# Side-chain swaps in a nanobody against a Clostridium helix-turn-helix domain protein

The site on this Clostridium helix-turn-helix domain protein poses a mixed chemical problem. Nonpolar leucine, isoleucine and proline side chains on its strands and loops lie beside two helical glutamates, so a binder must cover a greasy surface while accommodating negative charge. All structures and binding effects described here come from computation, and none has been measured.

Target sequence: MIKERLNELPPLITVKEMAQVLRIERSTANEIIYRENFTIIMLKSRRTRIIKEELINWLENNTAKYKFNG

Starting nanobody: QLQLVESGGGLVQPGGSLRLSCEASGFLVSLNFMGWYRQAPGKQRELVAFISRSGETVYADSVKGRFTISRDNAKNTVYLQMNSLRPEDTAIYYCAKLGGSGGRRSGDGYNYWGKGTPVTVSS

Predicted complex (target, then binder):
């Protein structure tokens, strides 16, 4: 299940981690991040993260638009 | 009408401790992602500590084991306990509400910031 895979991840995750868990291309993950207004957290050295809980809540509210099988 | 008011900063000797407070108005800290950032002179603002809505925490490597973020939902307040302070911790510390429905993105995320509370660690 996608939720089980998400539970294994830290509270702030990379776009790559998001894409891997959702089994989508990184470009699709970036599109979701920008179109759906996900929060982008900037770490030192220009590294970015997204908030795992925000992704979980988005998945729960958008299952009809994006069908993801676990 | 979101408002964040930081307090608790000051001058402290190396090895000392401070507890920063951030009182929020216009939203519940317990229902939001909150963080502490700091900015030293001539440097970019950096994330120090993050707390999720579920209470999970993340810390910058430079402060792990020394700083603790927490919240008191009854007081609608977020704290940063800073122990074993070092001169390199000298900065203005900002409380932040991270993300949220109150802002529009133009390609970047939105944060709400307080005015900051200065911390100086010096002999």
């Amino acid at each position: 299940m996608i939720k089980e895979r998400l539970n294994e991840l830290p509270p702030l995750i990379t776009v790559k981690e998001m894409a891997q868990v959702l089994r989508i291309e990184r470009s699709t993950a970036n599109e979701i991040i920008y179109r759906e207004n996900f929060t982008i957290i900037m770490l030192k050295s220009r590294r970015t993260r997204i908030i795992k809980e925000e992704l979980i809540n988005w998945l729960e509210n958008n299952t009809a638009k994006y069908k993801f099988n676990g | 009408q979101l408002q964040l008011v930081e307090s608790g900063g000051g001058l402290v000797q190396p090895g000392g401790s401070l507890r920063l407070s951030c009182e929020a108005s216009g939203f519940l800290v317990s229902l939001n992602f909150m963080g502490w950032y700091r900015q030293a002179p001539g440097k970019q603002r950096e994330l120090v500590a993050f707390i999720s809505r579920s209470g999970e925490t993340v810390y910058a490597d430079s402060v792990k084991g020394r700083f603790t973020i927490s919240r008191d939902n009854a007081k609608n307040t977020v704290y940063l306990q800073m122990n074993s302070l070092r001169p390199e911790d000298t900065a203005i510390y900002y409380c932040a509400k991270l993300g949220g429905s109150g802002g529009r993105r133009s390609g970047d995320g939105y944060n709400y910031w307080g005015k900051g509370t200065p911390v100086t660690v010096s002999s």

Residues are numbered sequentially along each chain, without an antibody numbering scheme. Each variant is made from the running best and compared with it.

## R53G

Binder R53, in CDR2, hydrogen-bonds through its backbone to target E53. With glycine here, predicted binding is essentially unchanged. The backbone bond survives, which suggests that the arginine side chain adds little. The starting design remains the running best.

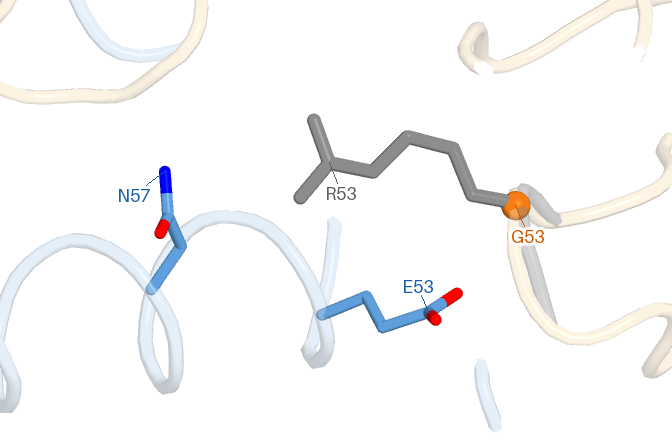
R53G is shown with the old side chain in gray, the new residue in orange, and target E53 and N57 in blue. These views use one predicted model apiece and draw its polar contacts as dashes; the text goes by what most predictions agree on, which may be fewer bonds.

## G109N

This swap puts asparagine at CDR3 residue G109, which has no lasting contact with the target. It is expected neither to help nor to hurt, and is not kept. The asparagine also finds no steady partner.

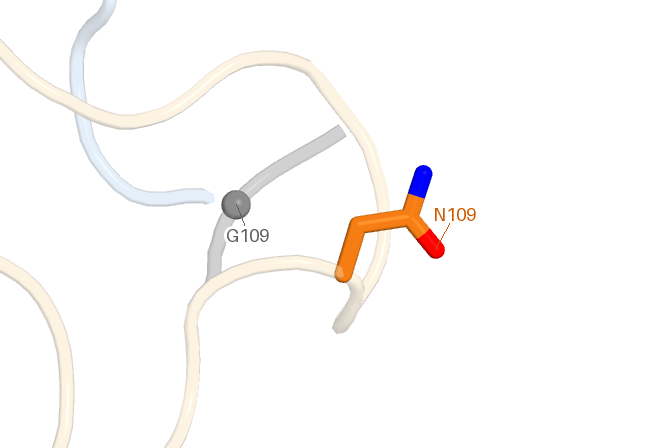
G109N is shown with the old binder laid onto the new pose and no target residue near enough to draw.

## R105W

CDR3 residue R105, which grazes target N37, becomes tryptophan. Predicted binding stays about the same, so arginine remains. The pose shifts and the indole rests against target W58 and N61, but these added contacts bring no evident benefit.

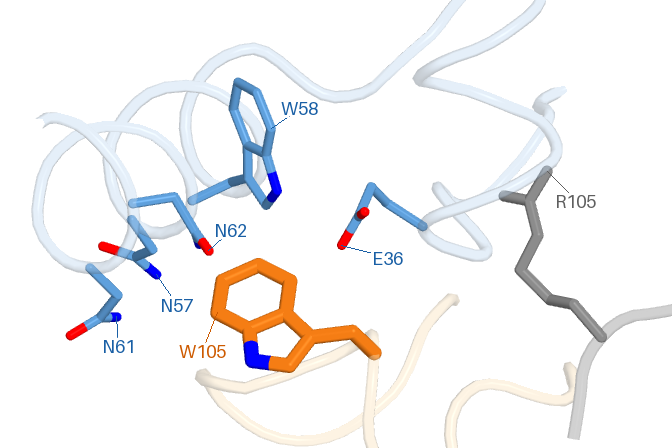
R105W is shown near target E36, N57, W58, N61 and N62, with the old binder overlaid on the new pose.

## F50V

In CDR2, F50 lies against target L12 and I51. Swapping it for valine is predicted to destabilize the complex, and phenylalanine stays. The variant has no reliable modelled pose, though a plausible explanation is that valine is too short to cover both nonpolar side chains.

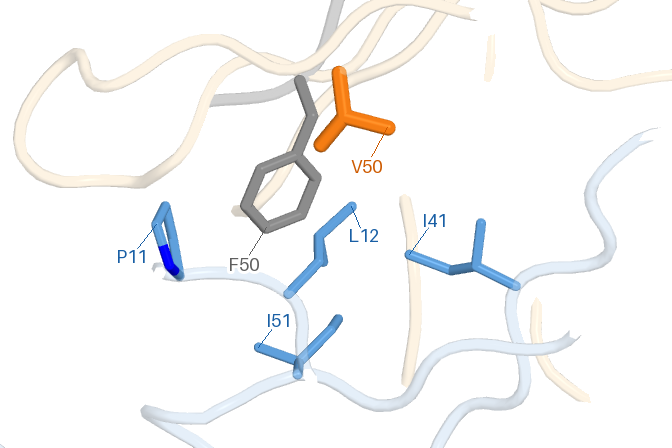
F50V is shown with target P11, L12, I41 and I51.

## E56M

CDR2 residue E56 touches target P11 and holds its negative charge close to target E53. Methionine in its place is expected to enhance affinity, and this variant becomes the running best.

M56 keeps the proline contact without the charge, which probably relieves repulsion. The pose also shifts: framework Y37 gains a hydrogen bond to the backbone of target M42, while framework Q44 and E46 meet target S45 and K44, respectively. Binder F33 and R53 lose their contacts with target E53. The gain may therefore reflect more than local chemistry.

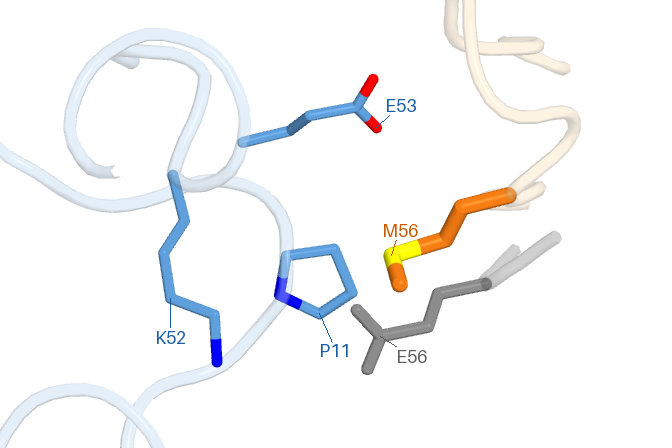
E56M is shown with target P11, K52 and E53.

## F33Y and V58D

Two swaps come together, at CDR1 residue F33, which contacts target T39, I51 and E54, and CDR2 residue V58, which contacts target P11 and L12. Predicted binding is improved, and both are carried forward.

Each new side chain keeps the old packing and adds a hydrogen bond, Y33 to target E54 and D58 to the backbone of target L12. These bonds may outweigh the loss of backbone-mediated bonds from binder S54 to target E53 and from binder S101 to target I33 and N37. This variant alone cannot divide the credit between the swaps.

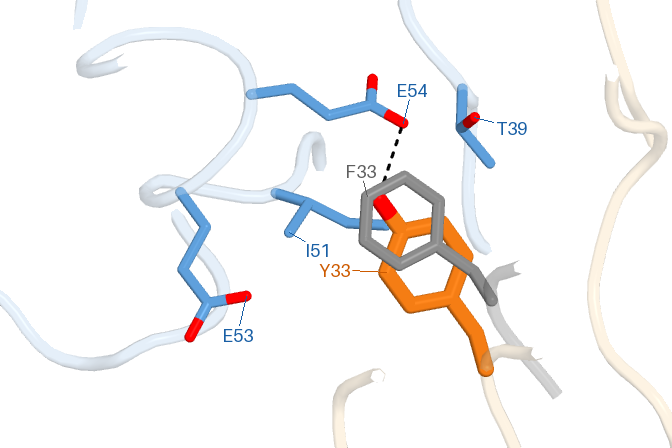
F33Y is shown with target T39, I51, E53 and E54.

## R105F

Binder R105 now brushes target N37 and F38. Phenylalanine at this position leaves expected affinity about where it was and is not adopted. The ring makes no steady contact, again suggesting that this position contributes little.

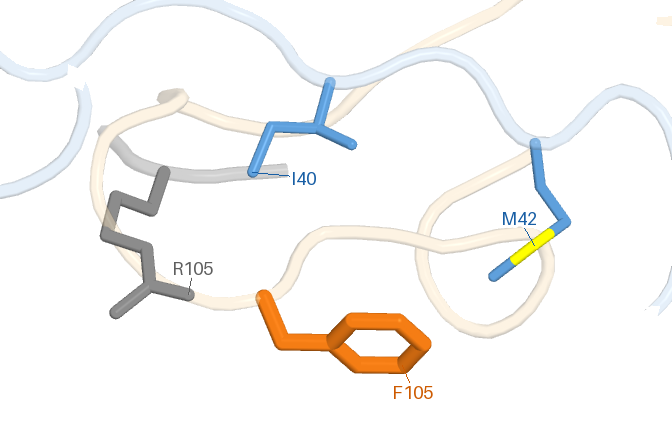
R105F is shown near target I40 and M42, with the old binder superimposed on the new pose.

## F50Y

Tyrosine adds a hydroxyl to binder F50, the ring that sits on target L12 and I51. The swap is predicted to destabilize the complex severely and is dropped. No trustworthy pose emerges, so the cause is uncertain. The hydroxyl may crowd this nonpolar patch or be buried without a hydrogen-bond partner.

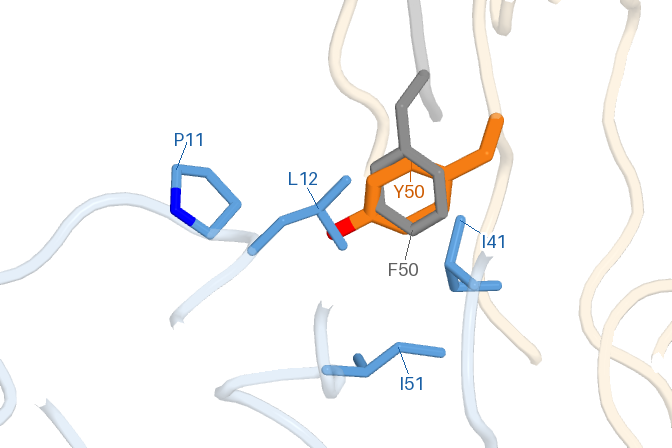
F50Y is shown with target P11, L12, I41 and I51.

## L28T

CDR1 residue L28, which makes no persistent target contact, becomes threonine. The swap is expected to help and joins the running best. Threonine has no steady contact either, so the interface contacts do not explain the gain.

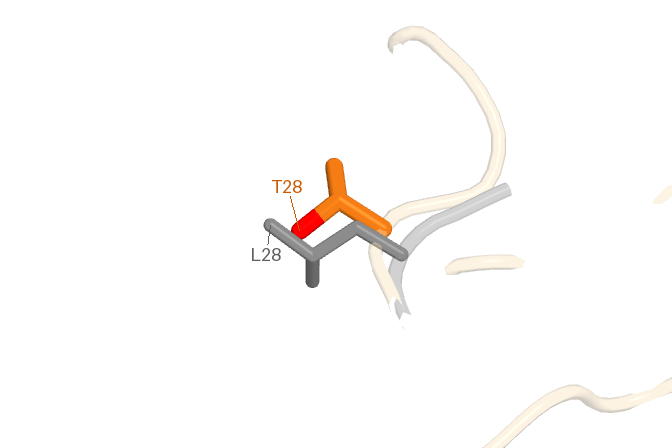
L28T is shown with no target residue close enough to draw.

## Y33S and G107V

This variant changes binder Y33, which packs against target T39, I51 and E54 and hydrogen-bonds to the last, along with CDR3 residue G107, which skims target M42. Predicted binding is sharply reduced, and neither swap is kept.

S33 only just reaches target I51, and V107 has no stable contact. Target K44 gains a salt bridge with binder E46 but loses its contact with binder Q44. Removal of the tyrosine's packing and bond is a plausible cause, although the two swaps are not separated here.

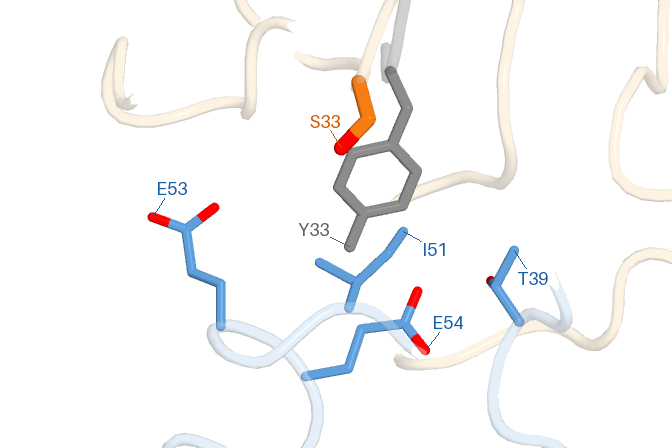
Y33S is shown with target T39, I51, E53 and E54.

## D58I

Binder D58 lies against target P11 and L12 and bonds to the latter's backbone. Isoleucine here is expected to reduce affinity greatly, so aspartate stays. The packing persists but the hydrogen bond is gone, probably leaving a polar backbone group facing hydrocarbon. Target K44 again trades its contact with binder Q44 for a salt bridge with binder E46.

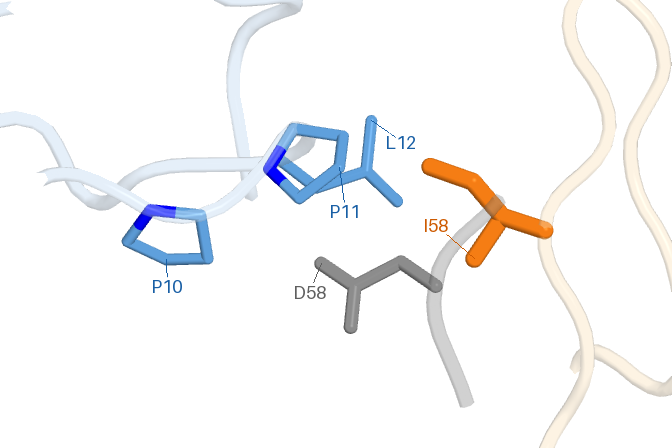
D58I is shown with target P10, P11 and L12.

## G102S

Serine replaces CDR3 residue G102, which lightly touches target N37. Predicted binding is effectively unchanged, and the running best stands. The serine holds no steady contact, consistent with a position peripheral to the interface.

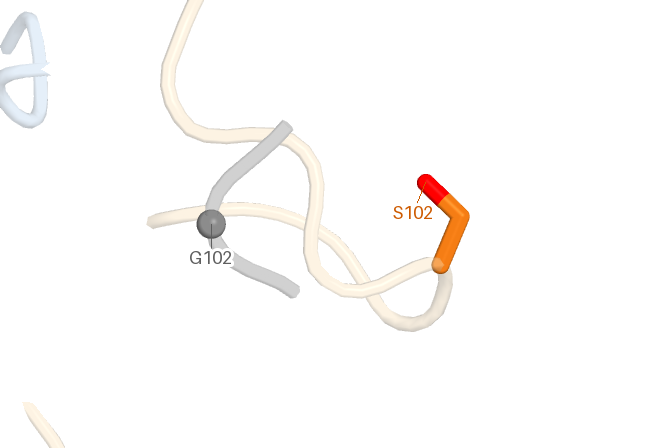
G102S is shown with the old binder overlaid on the new pose and no target residue within drawing range.

## D58Y

Binder D58, with its packing on target P11 and L12 and its bond to the target backbone, is swapped for tyrosine. This is expected to hurt considerably and is not retained. The ring contacts target L12 and L43, giving up both the proline and the hydrogen bond, and binder Q44 leaves target K44. Tyrosine seems too long to sit where aspartate does.

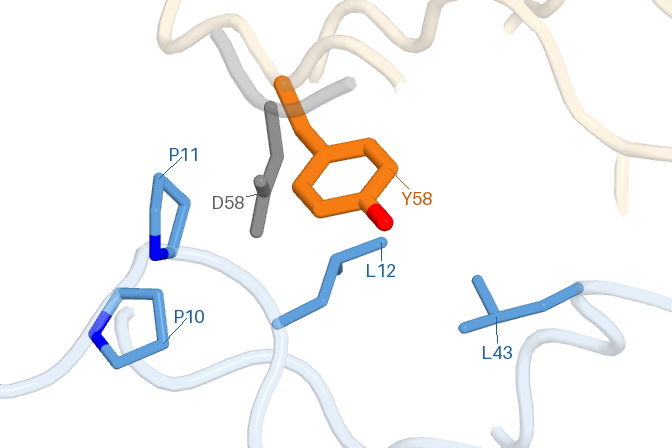
D58Y is shown with target P10, P11, L12 and L43.

## D58V

This swap returns binder D58, beside target P11 and L12, to the starting valine. Predicted binding is reduced, though less than with isoleucine or tyrosine, and aspartate is kept.

Valine touches both target residues but cannot form the backbone bond, and binder Q44 again loses target K44. The reversal isolates position 58 and supports a contribution from V58D in the earlier pair. All three replacements lack the bond, and the larger two probably add a steric cost.

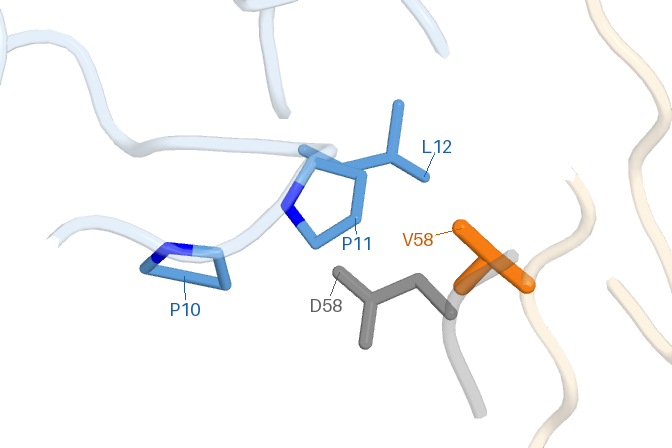
D58V is shown with target P10, P11 and L12.

## L98V

CDR3 residue L98 rests on I41 in a target strand. Shortening it to valine is predicted to destabilize the complex, so leucine remains. Valine still reaches target I41, but may cover it less snugly.

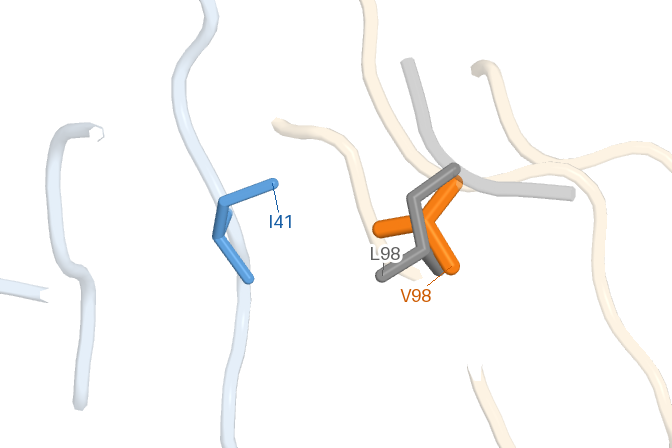
L98V is shown with target I41.

## G107Y

Binder G107, in marginal contact with target M42, becomes tyrosine. Little change in affinity is expected, and the swap is left out. The ring settles against target I40 and M42, so extra packing at this part of CDR3 appears to offer no net advantage.

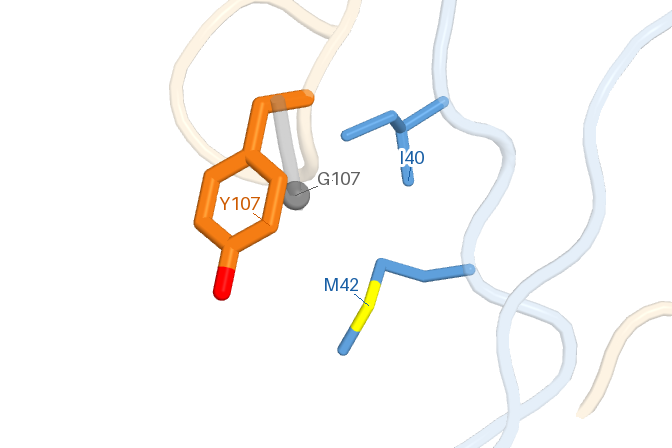
G107Y is shown with target I40 and M42.

## S106P

CDR3 residue S106 makes glancing contact with target I40. With proline there, predicted binding is about the same, and serine stays. Proline packs more fully on target I40, while binder Q44 loses target K44. The two changes may offset each other, or both may be minor.

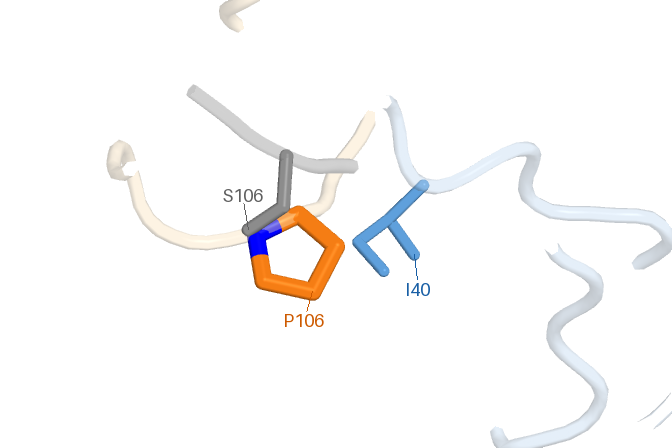
S106P is shown with target I40.

## The design with L28T, F33Y, E56M and V58D

The best design overall carries these four swaps. Its predicted binding is much improved over the start, and its interface is modelled with moderate confidence.

Final nanobody: QLQLVESGGGLVQPGGSLRLSCEASGFTVSLNYMGWYRQAPGKQRELVAFISRSGMTDYADSVKGRFTISRDNAKNTVYLQMNSLRPEDTAIYYCAKLGGSGGRRSGDGYNYWGKGTPVTVSS

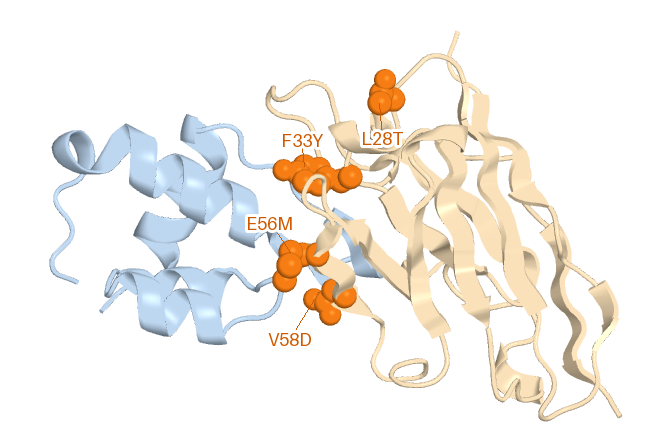
The whole final complex is shown with the target in pale blue, the binder in pale orange, and the side chains that differ from the start as orange spheres.

## What this target wants from a binder

The predictions favor closely fitted nonpolar side chains over the target's hydrophobic patch: phenylalanine at binder position 50 against target L12 and I51, and leucine at 98 against target I41. Beside target P11, they favor uncharged methionine at 56 and a compact hydrogen-bond acceptor, aspartate, at 58 to engage the backbone of target L12. The favored design also has tyrosine at 33, spanning target T39, I51 and E54, although its individual contribution is not isolated. Threonine is preferred at 28 for reasons the contacts do not reveal.

Further hydrogen bonds complete the modelled interface, though no variant probes them. Binder S52 and S54 bond to target E53, and framework Y37 and L47 bond to the backbone of target M42 and L43, respectively.

The swaps tried at binder positions 53, 102, 105, 106, 107 and 109 make little predicted difference on their own, even when they add contacts. The predictions argue against negative charge at 56 near target E53, a smaller or hydroxyl-bearing side chain at 50, a shorter one at 98, and nonpolar or bulky residues that give up the backbone bond at 58.